The target is a bacterial class I SAM-dependent methyltransferase.

Target sequence: MKRFYCSLLILVLNLHGNIGTYGFVQFKNHYFVETGTFRGDAVARALKEGFQEVYSIEFFDILVKSAKKRFENFKNVTIIHGDSKNALWDIIKDLDKPITFWLDAHIYPPHEGIVNCPLIQELEQIKKHPIKTHTILIDDLSCCDTLAFDYLSLHDLINKIKEINFDYVFELLAGGDNDEVKNNVLCARIPAK

Starting minibinder sequence: MLKFDLEKIDDMDAEEFEEYMEEKAEEADDPADIRLIELMRAMWEATREEGVPISPNFPGFYR

Predicted structure:
Amino acid sequence: MKRFYCSLLILVLNLHGNIGTYGFVQFKNHYFVETGTFRGDAVARALKEGFQEVYSIEFFDILVKSAKKRFENFKNVTIIHGDSKNALWDIIKDLDKPITFWLDAHIYPPHEGIVNCPLIQELEQIKKHPIKTHTILIDDLSCCDTLAFDYLSLHDLINKIKEINFDYVFELLAGGDNDEVKNNVLCARIPAK
Amino acid sequence: MLKFDLEKIDDMDAEEFEEYMEEKAEEADDPADIRLIELMRAMWEATREEGVPISPNFPGFYR
Repeated sequence: MKRFYCSLLILVLNLHGNIGTYGFVQFKNHYFVETGTFRGDAVARALKEGFQEVYSIEFFDILVKSAKKRFENFKNVTIIHGDSKNALWDIIKDLDKPITFWLDAHIYPPHEGIVNCPLIQELEQIKKHPIKTHTILIDDLSCCDTLAFDYLSLHDLINKIKEINFDYVFELLAGGDNDEVKNNVLCARIPAK
Repeated sequence: MLKFDLEKIDDMDAEEFEEYMEEKAEEADDPADIRLIELMRAMWEATREEGVPISPNFPGFYR
């Protein structure tokens, strides 16, 4: 008998628009929580799009300082200096409504023998939360199967998210400012009825 | 993996820095290189704001 086709789950594409063009507003919840603040451009976008409370974690002290200056006049923005491998839970544990997660904290430069990518630890902290219907967006899928992501595959990420809730539906979206990086964002949502 | 000459970067003005980063973008050949370039741009801007050198603030070999 011939080898039959792979039973890989086919991701549903284009249920939502790409991040560069359509932003985070299509995934609006009360809370926006980002890992990897950088310059704060995603924080600024979430504010403009009307998220009520915005949290962002940054590992590098100089970037925290810069982001805190940038958002000093916004009382609904909280910039946290921390490692998202362990600091995410303390931020989300008391949040009582669905969250939109933008997971974008990745180690640079990557090295063998350390944890370069915090995604598994971040997802374990999200799994601990009593709400099981958060929207989860993961950037930089082009780093899957590389040292930068500790060789995590897209399937590893999908399986990890299904441990939170088996009913998650997945999409691949383009990332970057002008949607130039195809299939670079994993979107995980629980469909509305 | 991209390499950056941090000592040279600390002495650059904005035009020189942008030209250097464009050269590094052309050298990029794996997905993590793009993220390194984005990190360097963010760190350079932040360190300029604070008047401090990039070299103590740019990540070393591991976290």

All structures and binding outcomes here are inferred by computation, not measured.

## Round 1: Tyr62

Mutating binder Tyr62 to Val is predicted to be neutral. The tyrosine rests against target His111 and hydrogen-bonds to it through its backbone, whereas valine keeps no steady contact. A new salt bridge from binder Glu49 to target Lys69 may offset the loss. The starting design remains the reference, the best design so far.

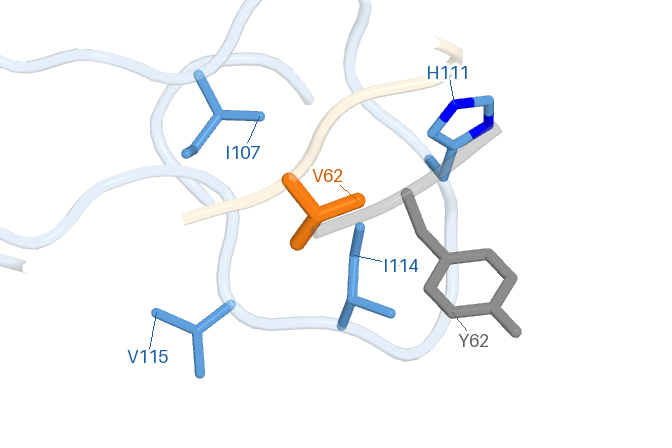
Binder Tyr62 to Val, with the old side chain gray, the new one orange, and target residues including His111 and Ile114 blue. In every panel, a dashed line is a polar contact in that particular model; a bond that most other predictions lack is treated as absent in the text.

## Round 2: Glu50

Binder Glu50 to Asp ranks far worse. Glu50, in helix 3, lies against target Ile62 and Lys65 and forms a salt bridge with Lys69. The variant has no reliable pose, but since the charge is preserved, reach probably matters.

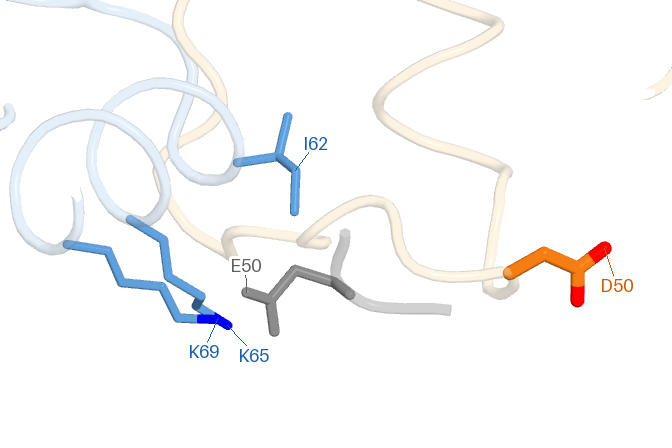
Binder Glu50 to Asp, overlaid on the reference pose beside target Ile62, Lys65 and Lys69.

## Round 3: Leu39 and Ala42

Together, binder Leu39 to Trp and Ala42 to Phe are predicted to be highly damaging. In the reference, Leu39 sits among target Phe38, Phe60 and Tyr108, and Ala42 meets target Arg39. The variant cannot be placed with confidence. Either large ring could crowd this face of helix 3.

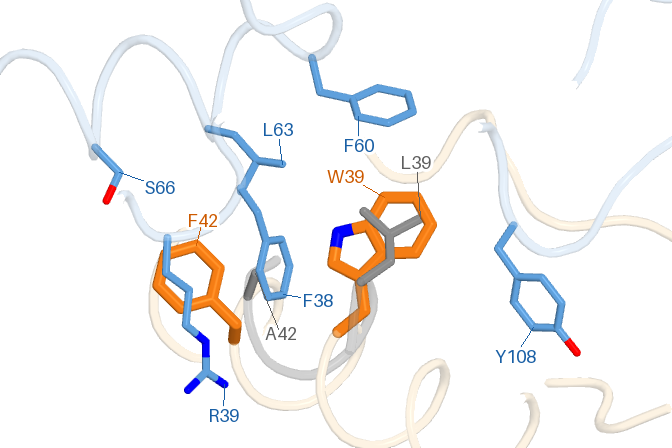
Binder Leu39 to Trp and Ala42 to Phe, with target Phe38, Arg39, Phe60 and Tyr108.

## Round 4: Leu39 and Phe61

The binder with Leu39 to Asn and Phe61 to Val is inferior by the score. Its placement is uncertain. Polar asparagine plausibly suits the target's aromatic cluster less well than leucine, but the loop also loses the ring that lay on target His111, so neither mutation can be singled out.

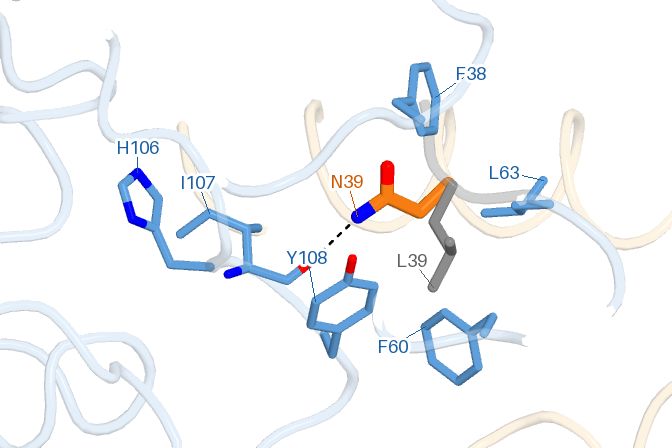
Binder Leu39 to Asn among target Phe38, Phe60 and Tyr108.

## Round 5: Leu39

On its own, binder Leu39 to Ala is predicted to be strongly deleterious. No dependable pose emerges. A methyl group probably cannot fill the space between target Phe38, Phe60 and Tyr108. The three substitutions at this position are consistent with a need for a medium-sized hydrophobic side chain.

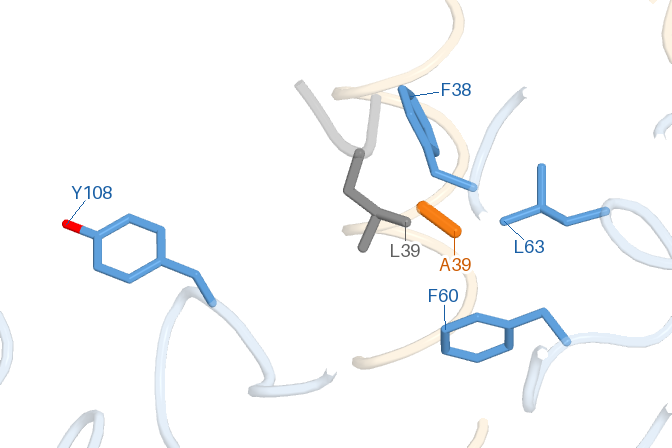
Binder Leu39 to Ala, with target Phe38, Phe60, Leu63 and Tyr108.

## Round 6: Ala46 and Gly60

Combining binder Ala46 to Ile with Gly60 to Leu ranks worse. Ala46 only grazes target Ile62, Leu63 and Ser66, while the loop glycine brushes target Pro109 and His111. The variant's pose is unresolved, though added bulk may not fit at one or both sites.

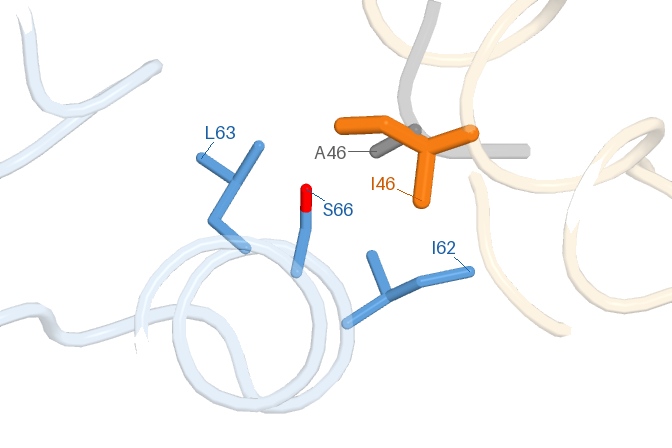
Binder Ala46 to Ile near target Ile62, Leu63 and Ser66.

## Round 7: Glu45 and Ala46

Binder Glu45 to Pro with Ala46 to Phe is predicted to be very harmful. The complex is not confidently modelled. Proline removes the charge that paired with target Arg39 and may distort helix 3, while phenylalanine may collide with the target helix around Ile62.

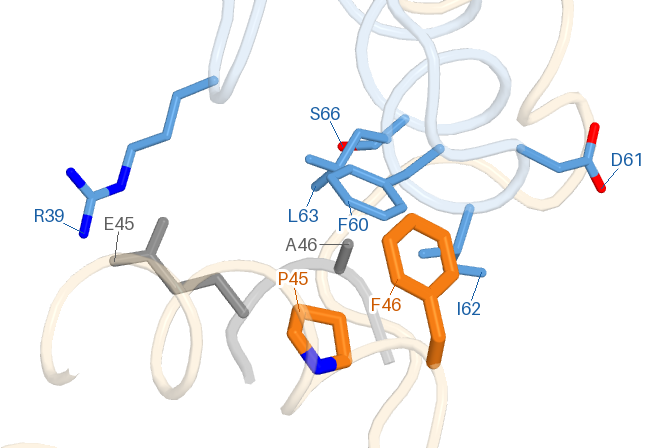
Binder Glu45 to Pro and Ala46 to Phe, overlaid on the reference pose with target Arg39, Ile62 and Leu63.

## Round 8: Ala32 and Glu45

With Ala32 to Leu and Glu45 to Arg, the binder is far inferior by the score. Ala32 originally skims target Tyr108, Cys143 and Ala148, and Glu45 pairs with target Arg39. Crowding by leucine or repulsion between the arginines could be responsible, but there is no trustworthy pose to inspect.

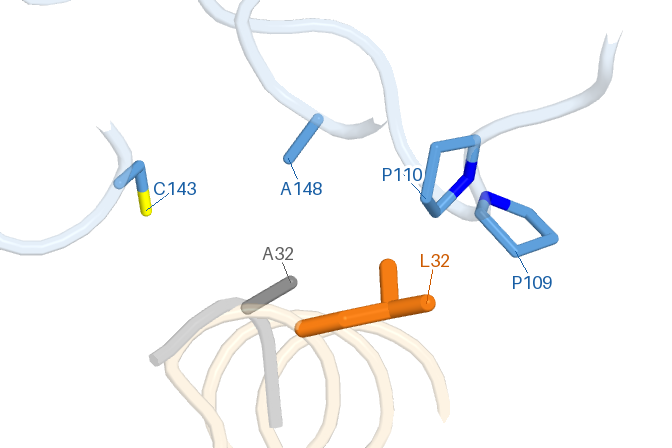
Binder Ala32 to Leu, overlaid on the reference pose near target Pro109, Cys143 and Ala148.

## Round 9: Pro59

Changing binder Pro59 to Lys is predicted to be deleterious. This loop proline nestles against target Phe60 and Pro109. A flexible, charged lysine may lose both the nonpolar fit and the loop's shape, although the variant's position is unclear.

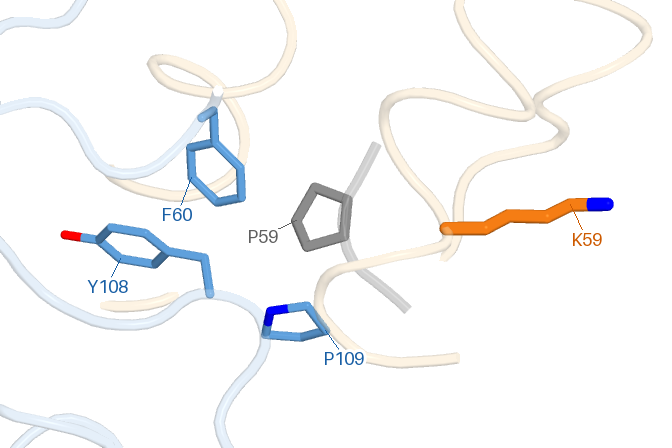
Binder Pro59 to Lys, overlaid on the reference pose with target Phe60, Tyr108 and Pro109.

## Round 10: Pro31 and Glu49

Binder Pro31 to Glu plus Glu49 to Ile ranks much worse. In the reference, Pro31 touches target Ser142, and Glu49 hardly reaches target Ser66. A new negative charge near target Asp140 may be unfavorable, but two mutations and an uncertain pose leave the cause open.

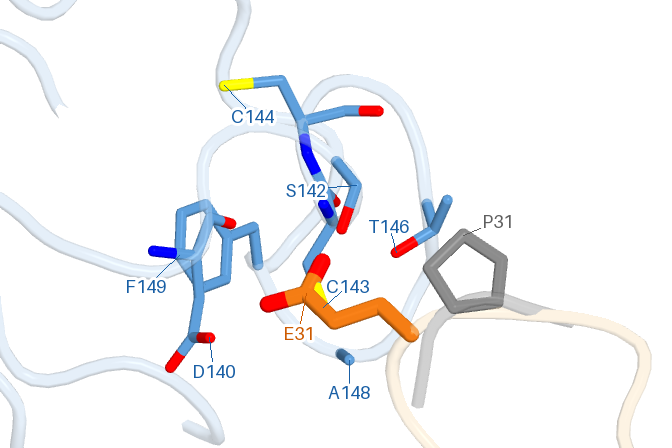
Binder Pro31 to Glu, overlaid on the reference pose near target Asp140, Ser142 and Cys143.

## Round 11: Glu50

Mutating binder Glu50 to Pro is predicted to be harmful. The variant finds no convincing pose. Proline cannot keep the salt bridge to target Lys69 and may also disturb the helix where it meets target Ile62.

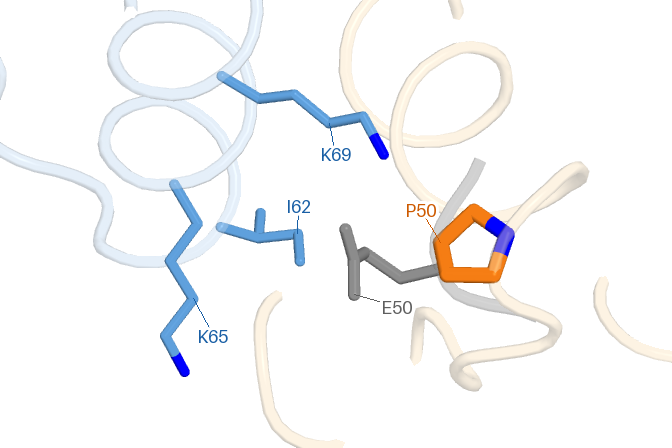
Binder Glu50 to Pro beside target Ile62, Lys65 and Lys69.

## Round 12: Glu50

Binder Glu50 to Lys is far inferior by the score. Placement is again unreliable, but a positive charge would be expected to repel target Lys65 and Lys69. Taken together, aspartate, proline and lysine suggest that this site needs both glutamate's charge and its length.

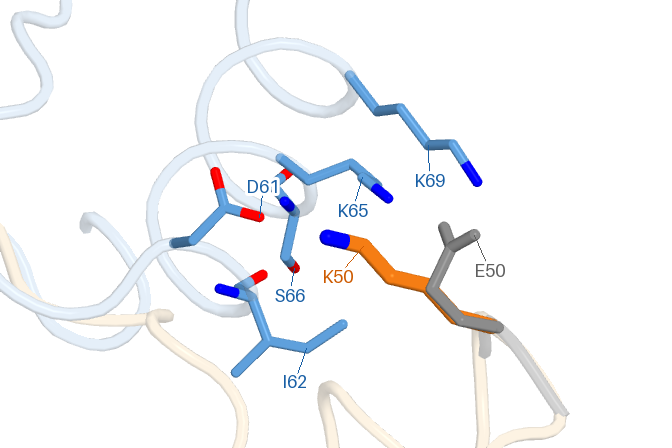
Binder Glu50 to Lys, overlaid on the reference pose with target Ile62, Lys65 and Lys69.

## Round 13: Phe61

Binder Phe61 to Tyr is predicted to be tolerated, ranking about level with the reference. The ring still lies on target His111, although the backbone hydrogen bond disappears, so that bond seems dispensable. No mutation has been carried forward up to this point.

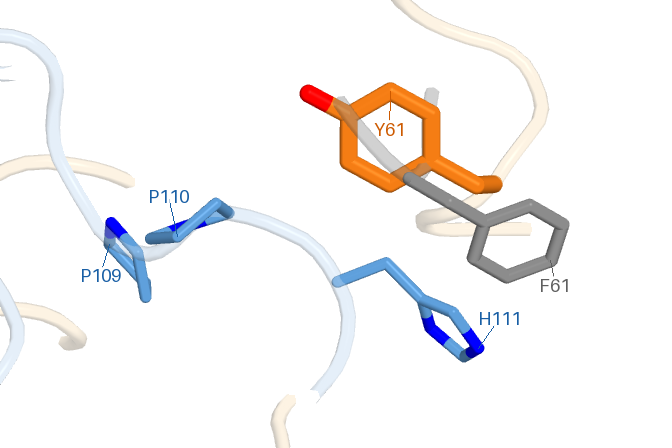
Binder Phe61 to Tyr beside target Pro109, Pro110 and His111.

## Round 14: Pro31

Binder Pro31 to Tyr ranks better and enters the reference. Where proline touched only target Ser142, tyrosine lies against Asp140, Ser142 and Cys143 and hydrogen-bonds to Asp140 and Asn184. The gain likely comes from a ring that covers more surface while carrying a hydroxyl to polar partners.

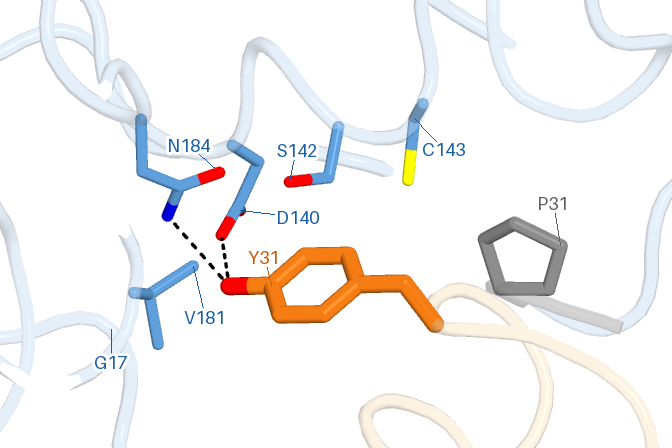
Binder Pro31 to Tyr, with the old binder overlaid on the new pose near target Asp140, Ser142, Cys143 and Asn184.

## Round 15: Arg35 and Asn57

Together, binder Arg35 to Lys and Asn57 to Ala are predicted to be highly advantageous, and both are kept. Arginine formed salt bridges with target Asp104 and Asp140 and leaned on Tyr108. Lysine retains the Asp140 bridge and meets target Ile107. Asn57 lay against target Ile62, whereas alanine just brushes target Phe60.

The pose shifts: binder Tyr31 and Leu36 reach target Ile107, binder Met1 moves from target Pro109 to Leu147, and binder Pro59 leaves target Phe60. Smaller side chains may let the binder settle better, but neither mutation is tested alone.

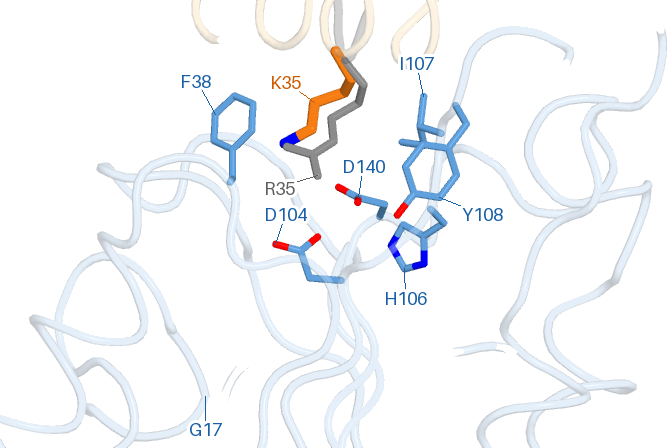
Binder Arg35 to Lys, with target Asp104, Ile107, Tyr108 and Asp140.

## Round 16: Met1 and Gly60

Binder Met1 to Trp with Gly60 to Arg ranks worse and is not kept. Tryptophan preserves methionine's contacts with target Leu147 and Ala148 and adds Pro110. Arginine makes no lasting contact, and glycine's backbone hydrogen bond to target Glu112 is lost.

As the pose shifts, binder Tyr31 and Leu36 leave target Ile107, and binder Phe58 leaves target Phe60. The loop may need glycine's flexibility, which would also fit round 6, though neither round isolates it.

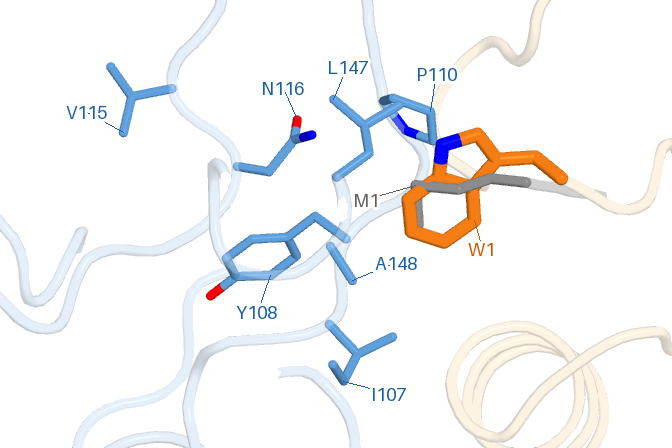
Binder Met1 to Trp near target Pro110, Leu147 and Ala148.

## Round 17: Leu36

Binder Leu36 to Ser is predicted to be beneficial and is carried forward. Serine stays against target Tyr108 and Pro109 but gives up Ile107, as do binder Tyr31 and Lys35. Binder Ala32 and Lys35 gain contact with target Tyr108, and binder Phe4 replaces Phe58 against target Pro109. A smaller side chain may allow its neighbors to close around this target loop.

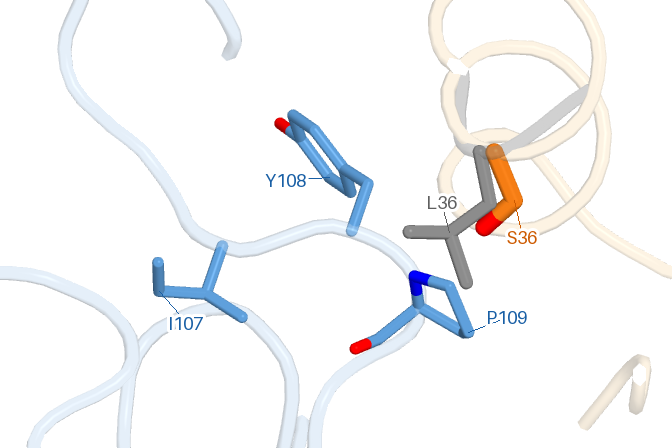
Binder Leu36 to Ser beside target Ile107, Tyr108 and Pro109.

## What the predictions favor

The best design carries Pro31 to Tyr, Arg35 to Lys, Leu36 to Ser and Asn57 to Ala. It ranks far better than the start, and its interface is confidently predicted.

Final sequence: MLKFDLEKIDDMDAEEFEEYMEEKAEEADDYADIKSIELMRAMWEATREEGVPISPAFPGFYR

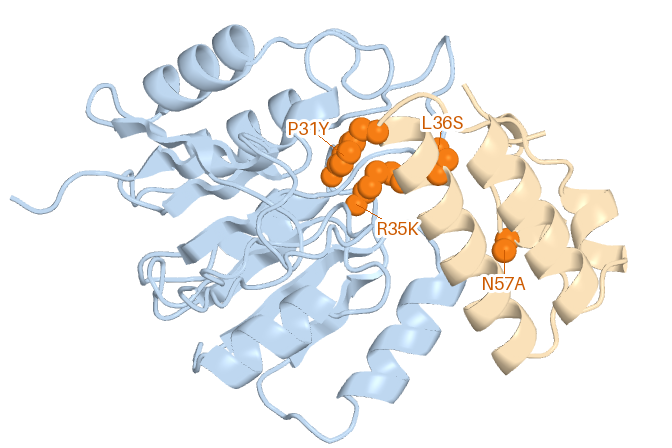
The whole final complex, with the target pale blue, the binder pale orange and the mutated side chains as orange spheres.

The predictions favor a binder helix with a hydrophobic center and matched polar groups on either side. At the center, binder Leu39 meets target Phe38 and Phe60, while the untested binder Met43 covers target Phe60, Ile62 and Leu63. On one side, binder Tyr31 hydrogen-bonds to target Asp140 and Asn184, binder Lys35 pairs with that same aspartate, and a small Ser36 accommodates target Tyr108 and Pro109. On the other, binder Glu45 and Glu50 pair with target Arg39 and Lys69, respectively.

In the binder loop, the predictions support keeping Pro59, probably Gly60, and Ala57 in combination with Lys35. Either Phe or Tyr suits position 61. Binder Tyr62 is replaceable in the starting design, but it contacts the target broadly in the final one, so that tolerance may not persist.

The predictions disfavor shrinking binder Leu39, shortening Glu50 or reversing its charge, and placing proline at position 50. Less certainly, because the mutations came in pairs, they also argue against a polar or very large residue at binder position 39, extra bulk at 32, 42 or 46, and loss of the acid at 45.